Designing a nanobody against the putative mRNA interferase YoeB

How can one protein surface suit a site that mixes exposed backbone, aromatic rings and charges of both signs? This site on the putative bacterial mRNA interferase YoeB sets a short strand beside helices. Backbone needs aligned hydrogen-bond partners, rings need nonpolar cover, and charges need water or a polar neighbor.

Target sequence: MKARFSALAWEDYEYWQQTDHKILRRINDLIADIQKHPTQGIGRPLPLREKLAGCWVRRISAEHRLVYCEMGGEVVLLQLRQHYRKPDHSTE

Starting nanobody sequence: QVQLQESGGGLVQPGGSLTLSCAASGYTSGIKHMGWFRQAPGKENEGVAAIRTSDGSTTYADSVKGRFTISRDNAKDTVYLRMNSLKPEDTAIYYCASVSLDRGGEWYDLYWGQGTQVTVSS

Predicted structure:
Amino acid sequence: MKARFSALAWEDYEYWQQTDHKILRRINDLIADIQKHPTQGIGRPLPLREKLAGCWVRRISAEHRLVYCEMGGEVVLLQLRQHYRKPDHSTE
Amino acid sequence: QVQLQESGGGLVQPGGSLTLSCAASGYTSGIKHMGWFRQAPGKENEGVAAIRTSDGSTTYADSVKGRFTISRDNAKDTVYLRMNSLKPEDTAIYYCASVSLDRGGEWYDLYWGQGTQVTVSS
């Protein structure tokens, strides 16, 4: 299954490349696993709800999550750092 | 689009050496990273080594540091993985991967090669 990074996800990937190679290795393992089976596997995959149906979260570490969606036979990586951050932070 | 073709896999004795290569073709001007992953039978896929095209910086899995070296020939859009001091636990299918910024500048696309088998046994 093909995968792509949003600009934010790619920025997060490069952050980890410069900051913590153990976390980067964990992220690489998660991405490879998602491409084989997008809804099952390592990192305790949890589905997101409602308007984010088809999107999932997997655990990188205590502080960090990998957020992704399966869309049209592709995996779209949205965020690889911190907990999920909605694109519009003005929700209230 | 980017196509990746691995070569150089094979059978080698413990302690031996092998060099893998991965040639990229297609829209190669957008490539930002190239690297290697591996999957051993019954194990999870793991990242092995990667190189960033902008400055040549490299990363390695702890299990291969000091034994494996990734390098890139910018003129040929080719990366190499030199593997020294090979161990039976290095036996795996090795996959080349790249991350490329698309022509629209909006997405970073992940591409995979077909894989090449490396077997380390006596």

Every structure here, like every gain, loss or tie, is a computational estimate and has not been measured. Residues are numbered sequentially along each chain, with no antibody numbering scheme. Changes are always in the nanobody, and each variant is built on and compared with the best design so far.

At the start, the nanobody's CDR3 loop runs along target A3, R4 and F5, while CDR1, CDR2 and the framework meet the helices.

1. Claim: the D109E variant is predicted to bind better than the starting design. Agree or disagree? Result: Disagree; it is predicted to bind far worse. In CDR3, D109 lies against target R4 and forms a salt bridge with it. Glutamate keeps the charge but adds a methylene, and the model can no longer place the nanobody reliably. The inference is that a negative charge is not enough here, and that its reach may matter too.

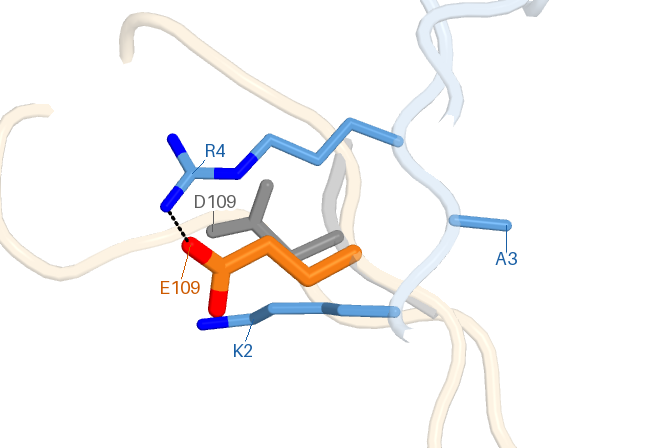
D109E near target K2, A3 and R4, with the old side chain gray, the new one orange and the target's residues blue. Each close-up shows one of several predicted models, with close polar atoms joined by dashes; the text counts only contacts that most of the models share.

2. Is H33A with L110V predicted to be beneficial, detrimental or neutral? Result: Detrimental. H33 in CDR1 touches target W10 and hydrogen-bonds to Q17. L110 in CDR3 rests on target A3 and pairs with its backbone. Both replacements are smaller, and the binding arrangement becomes uncertain. Lost surface contact is a plausible cause, but we cannot divide the blame.

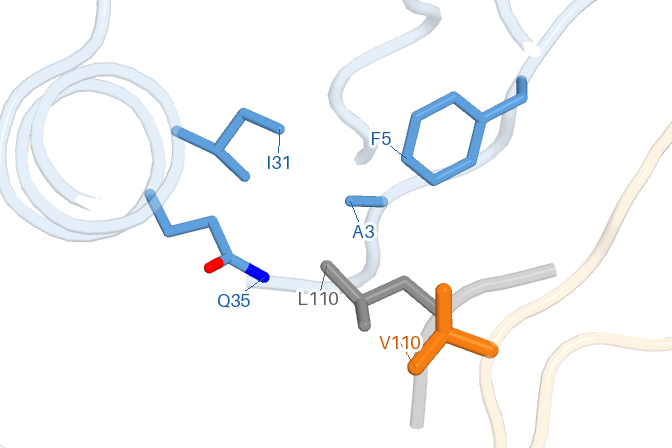
L110V near target A3, F5, I31 and Q35.

3. If V99Y and W107Y were made together, would the nanobody be expected to lose grip? Result: Yes, its predicted grip loosens greatly. In CDR3, V99 fits against target F5 and W10, while W107 spreads over R4, F5, S6 and V76. No dependable complex emerges. Tyrosine could crowd the first position and cover too little at the second.

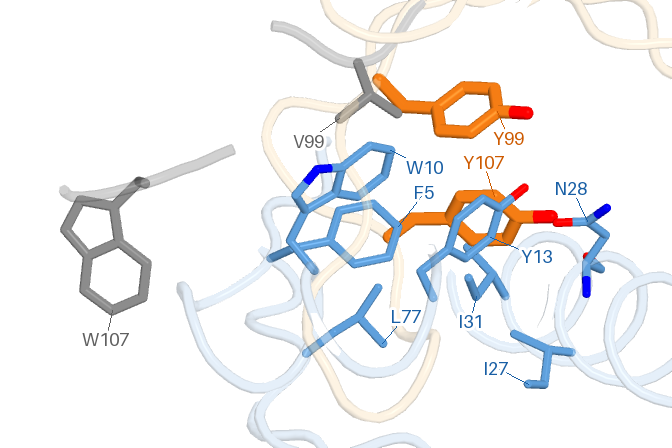
W107Y and V99Y laid onto the earlier design's pose, near target F5, W10, Y13 and L77.

4. Claim: W107F with D109N improves predicted binding. Agree or disagree? Result: Disagree; predicted binding is far worse. Both original residues contact target R4. Phenylalanine offers less ring surface than tryptophan, and asparagine keeps aspartate's shape without its charge. The model settles on no clear arrangement, perhaps because the hold on R4 weakens from both sides.

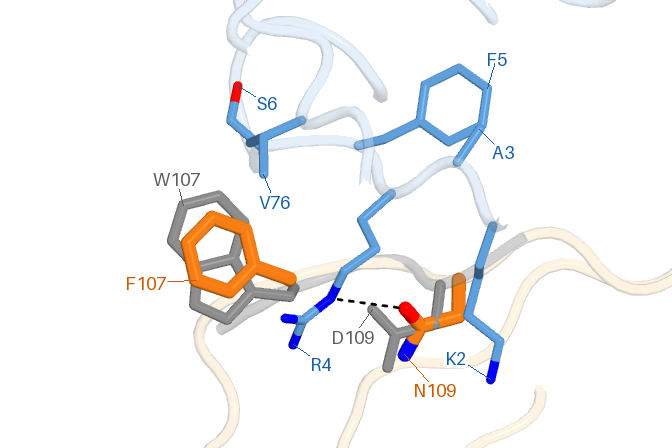
W107F and D109N near target R4, F5, S6 and V76.

5. Which label fits the prediction for T59V with L110D: beneficial, detrimental or neutral? Result: Detrimental. T59 in CDR2 touches target Q17 and H21, and valine exchanges its hydroxyl for a methyl. Aspartate at 110 brings a charge to where leucine meets nonpolar target A3. That looks like the costlier change, but they come together and the variant has no trustworthy structure to inspect.

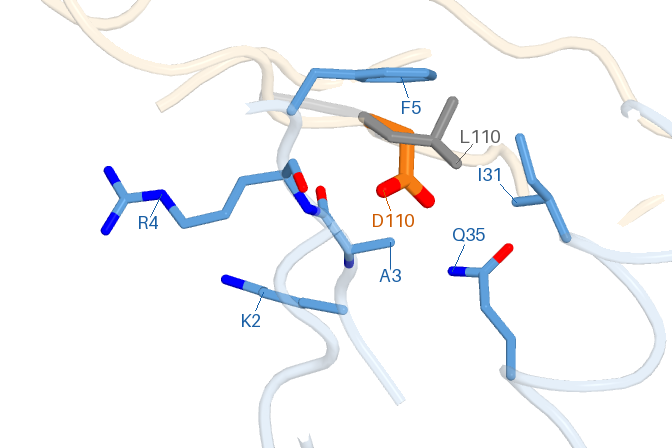
L110D laid onto the earlier design's pose, near target A3, F5, I31 and Q35.

6. Would the E106M variant be expected to lose grip on the target? Result: No, its predicted grip stays about the same. E106 in CDR3 only grazes target A7, and methionine finds no lasting partner. Elsewhere, the nanobody's H33 gains a hydrogen bond to target E14, with no net benefit. Position 106 seems peripheral, and the starting design remains the best so far.

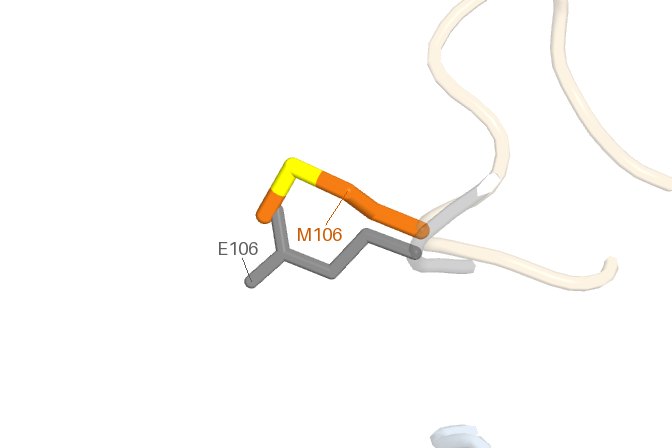
E106M, with no target residue close enough to be drawn.

7. Claim: T59I with L110I improves predicted binding. Agree or disagree? Result: Agree, it is predicted to bind far better, and both changes carry forward. Position 59 shifts from target Q17 and H21 to H21 and nonpolar L24. I110 keeps the backbone bond and contact with target A3 and now also reaches F5. Better nonpolar fit is a reasonable explanation, though neither change can take the credit alone. The wider interface adjusts too. The nanobody's K32 meets target W10, its F37 reaches target A32, and its H33 switches hydrogen-bond partners from Q17 to E14. Its N45 leaves target A32, and its E46 loses a salt bridge to target R25.

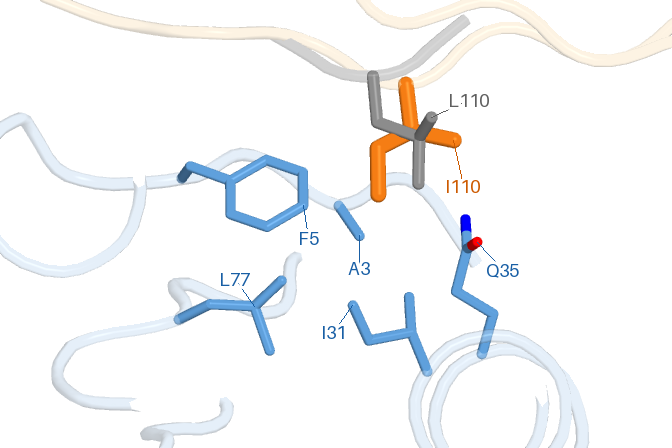
L110I near target A3, F5, I31 and L77.

8. Is R52S with E106M predicted to be beneficial, detrimental or neutral? Result: Detrimental. R52 in CDR2 forms a salt bridge with target E14 and lies along Q17. Serine offers only a hydrogen bond to Q17, and the nanobody's H33 also turns from E14 back to Q17. Position 106 still just brushes target A7. Since E106M is neutral on the starting design, losing the bonds to E14 is the likelier cause.

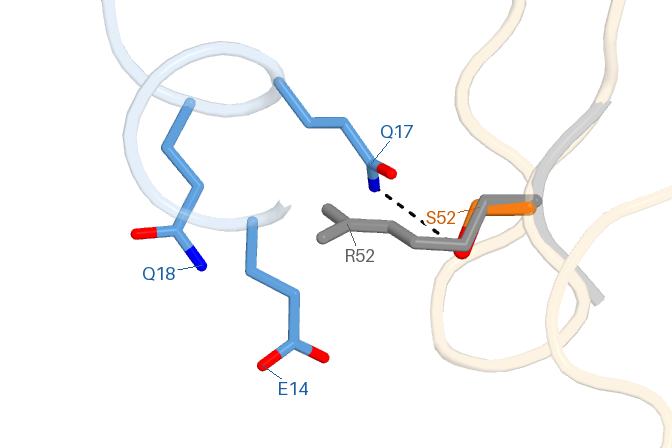
R52S near target E14, Q17 and Q18.

9. If K32L and Y108S were made together, would the predicted grip loosen? Result: Yes, greatly. K32 in CDR1 and Y108 in CDR3 both lie against target W10, and Y108 also touches F5 and pairs with its backbone. The variant's placement is unresolved. Serine could still make the backbone bond, but it has no ring to cover those aromatics. Leucine's share of the loss is unknown.

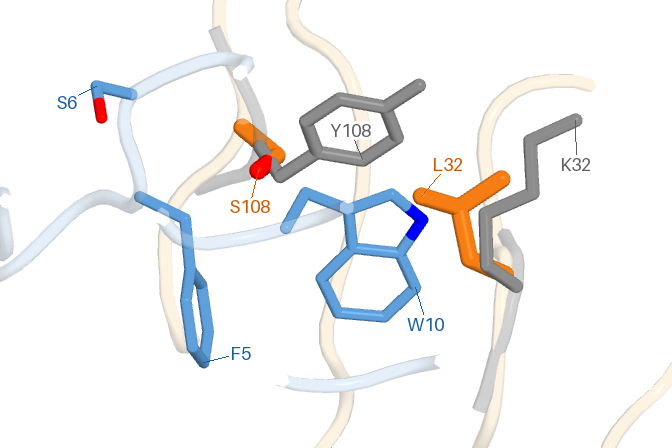
Y108S and K32L laid onto the earlier design's pose, near target F5, S6 and W10.

10. Claim: K32A with I110L improves predicted binding. Agree or disagree? Result: Disagree; predicted binding is far worse, and the docking becomes unreliable. Alanine removes the long chain that meets target W10. Leucine restores the starting residue at 110, which touches target A3 but not F5 in that design. Cover over both aromatics may therefore thin at once.

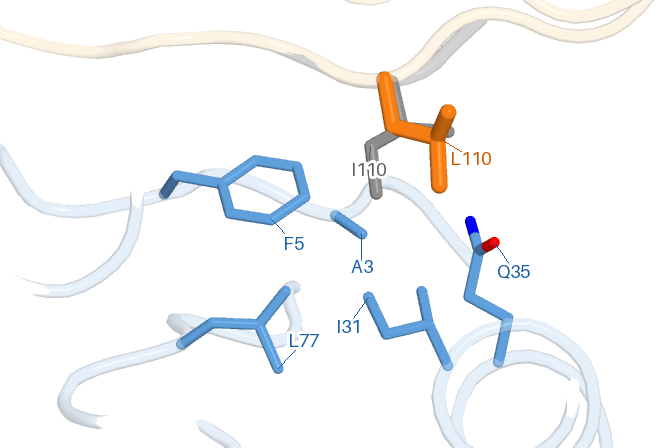
I110L near target A3, F5, I31 and L77.

11. Choose a predicted label for H33L with R52I: beneficial, detrimental or neutral. Result: Strongly detrimental. H33 nestles against target W10, Y13 and Q17 and hydrogen-bonds to E14, the carboxylate that R52 also engages. Neither hydrocarbon side chain can make such bonds, and no credible complex is found. Leaving E14 without polar partners probably contributes.

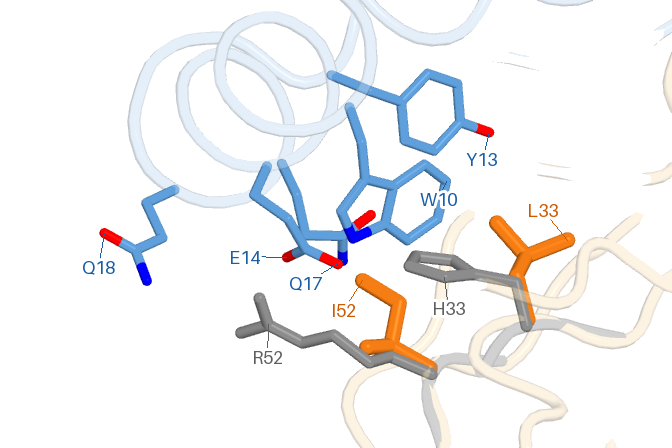
H33L and R52I laid onto the earlier design's pose, near target W10, Y13, E14 and Q17.

12. Would a variant with Y108S and D109N be expected to lose grip? Result: Yes, its predicted grip loosens sharply. These CDR3 neighbors give up the ring against target F5 and W10 and the charge facing R4, and the model cannot say where the nanobody sits. Each change has now appeared in another losing pair, which casts suspicion on both without isolating either.

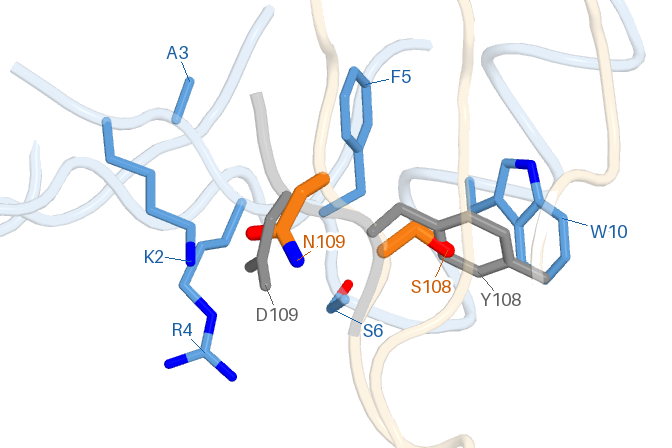
Y108S and D109N near target R4, F5, S6 and W10.

13. Claim: the H33S variant is predicted to bind better than the best design so far. Agree or disagree? Result: Disagree; it is predicted to bind worse. Histidine contacts target W10, Y13 and Q17 and bonds to E14, whereas serine merely skims W10. This single change shows that position 33 matters to the prediction. Being polar is apparently insufficient without the size to reach these partners.

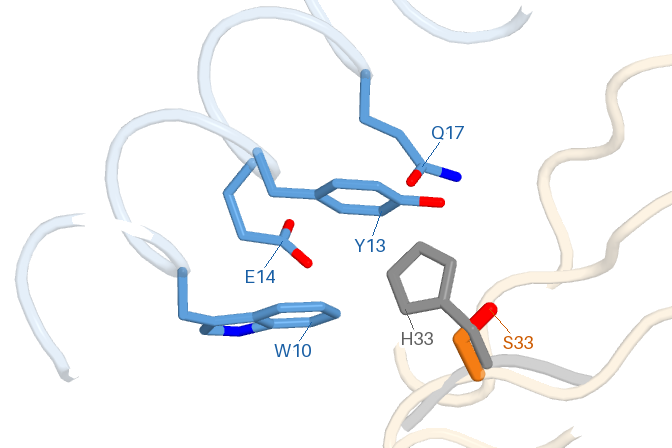
H33S near target W10, Y13, E14 and Q17.

14. Is D102F with I110L predicted to be beneficial, detrimental or neutral? Result: Strongly detrimental. D102 in CDR3 forms a salt bridge with target R4 in the starting design but by now hardly reaches it. I110 contacts target A3 and F5. With no reliable structure for the variant, the cause stays open. The return to leucine is a suspect, as in variant 10, but the bulky phenylalanine could also disturb the loop.

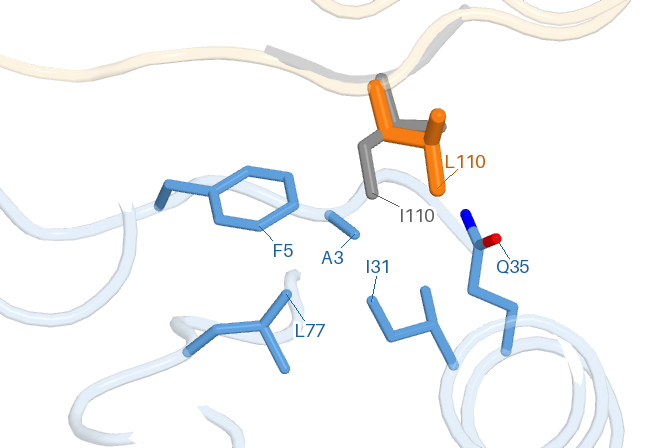
I110L near target A3, F5, Q35 and L77.

15. If H33Y and Y108W were made together, would the predicted grip loosen? Result: Yes, by a wide margin. Both positions border target W10, with H33 also bonding to E14 and Y108 also touching F5. Each ring grows, and the model loses confidence in the complex. Larger aromatics offer more surface only where there is room, and these may crowd W10.

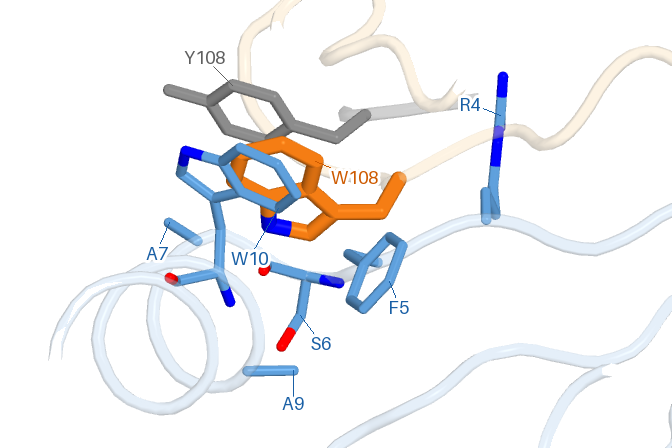
Y108W laid onto the earlier design's pose, near target F5, S6, A7 and W10.

16. Claim: R52N with I110P improves predicted binding. Agree or disagree? Result: Disagree; predicted binding is far worse, with no well-defined arrangement. Asparagine cannot replace arginine's salt bridge to target E14. Proline has no backbone NH and restricts the chain's shape, so it may upset the pairing of position 110 with target A3. Either could account for the loss.

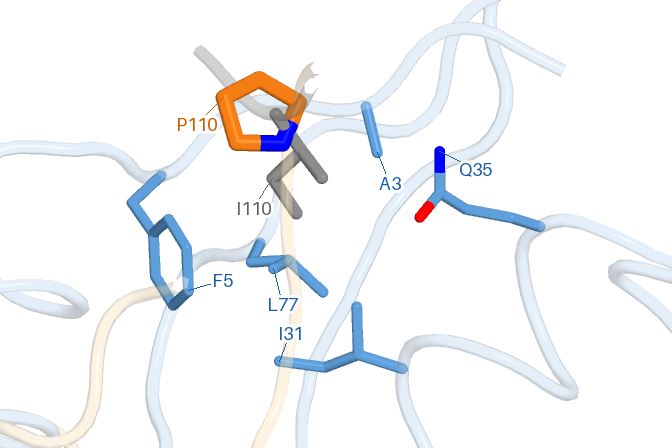
I110P laid onto the earlier design's pose, near target A3, F5, I31 and Q35.

17. Which label fits the prediction for H33R with D102W: beneficial, detrimental or neutral? Result: Strongly detrimental. Arginine could in principle pair with target E14, but its long, flexible chain may fit poorly where histidine meets W10 and Y13. Tryptophan adds bulk where D102 only grazes target R4. The variant's position is too uncertain to tell which change matters.

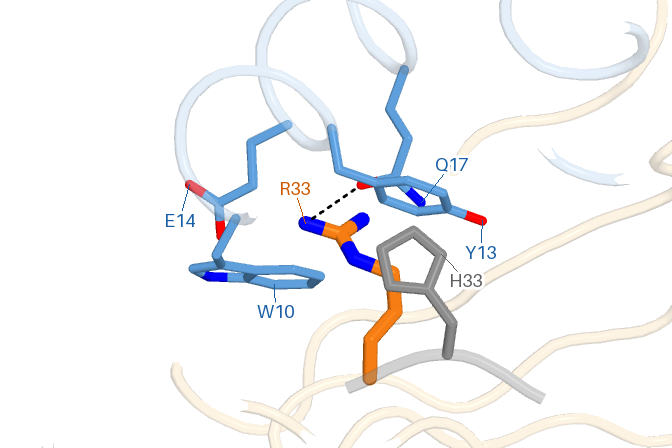
H33R near target W10, Y13, E14 and Q17.

18. Would the T58S variant be expected to lose grip on the target? Result: No, its predicted grip tightens, and it becomes the best design so far. This CDR2 position loses a methyl group, yet threonine and serine alike make only glancing contact with target H21. The contacts do not explain the gain.

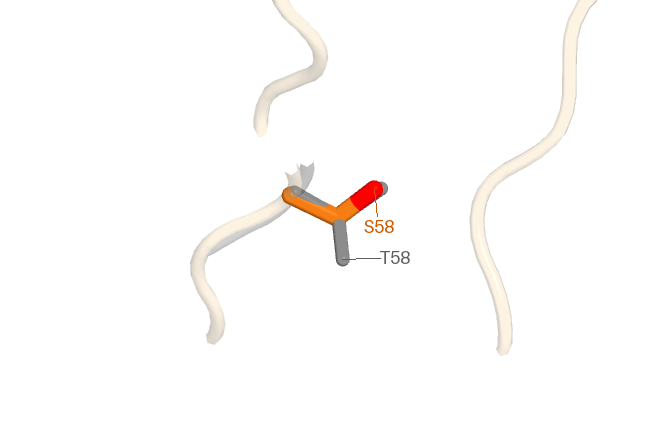
T58S, with no target residue close enough to be drawn.

19. Claim: K32R with D109I improves predicted binding. Agree or disagree? Result: Disagree; predicted binding is worse. Arginine at 32 keeps lysine's contact with target W10. Isoleucine at 109 loses the salt bridge to target R4 and only brushes A3 and R4. That makes D109I the likelier cause, although it is not tested alone. The complex is still defined, so the bridge appears helpful without being indispensable.

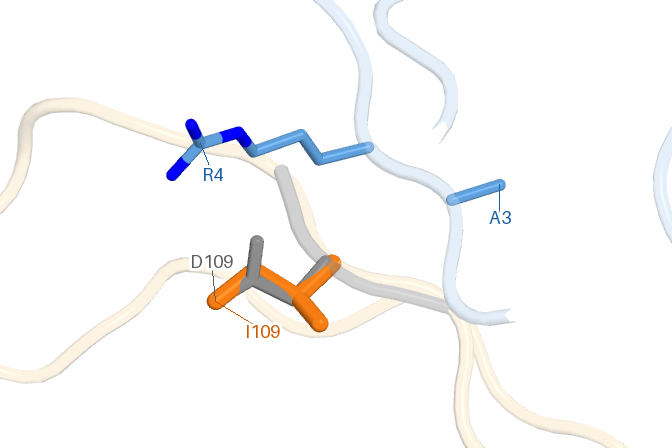
D109I near target A3 and R4.

The best design overall is variant 18, which carries T58S, T59I and L110I. It is predicted to bind far better than the starting design, and its interface is modelled with confidence.

Final nanobody sequence: QVQLQESGGGLVQPGGSLTLSCAASGYTSGIKHMGWFRQAPGKENEGVAAIRTSDGSSIYADSVKGRFTISRDNAKDTVYLRMNSLKPEDTAIYYCASVSLDRGGEWYDIYWGQGTQVTVSS

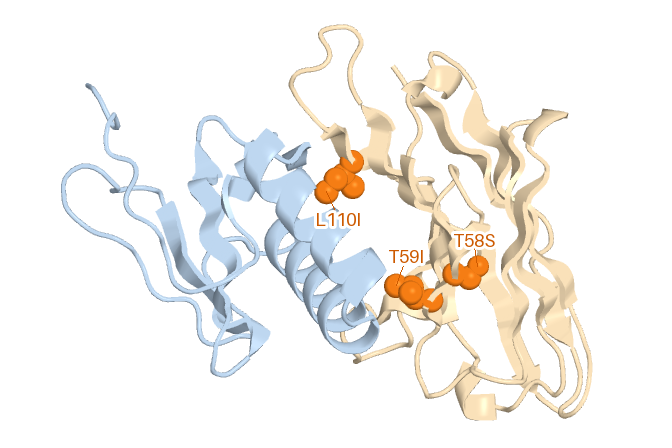
The whole final complex, with the target pale blue, the nanobody pale orange and the side chains that differ from the start as orange spheres.

So what does this target want from a binder? Along its strand, the predictions favor backbone pairing from nanobody positions 108 and 110 to target F5 and A3. They favor a broad tryptophan at 107, tyrosine at 108 and compact nonpolar side chains at 99 and 110, all gathered around target F5, with a short acid at 109 facing R4.

Along the helices, they favor histidine at 33 and arginine at 52 as partners for target E14, a long side chain at 32 against W10, and isoleucine at 59 against H21 and L24. Serine is preferred at 58 for reasons the contacts leave unclear, while 106 appears tolerant. The framework contributes too, with F37 against target N28 and A32, W112 bonding to Q35, Q39 bonding to K36, and D62 forming a salt bridge with R25, though none of these is varied.

The predictions argue against lengthening or neutralizing D109, shrinking H33, depriving target E14 of its partners, resizing the aromatics around target F5 and W10, and putting a charge or proline at 110. The evidence is most direct for D109E, H33S and T58S, which are tested singly, while most of the other preferences are inferred from paired changes.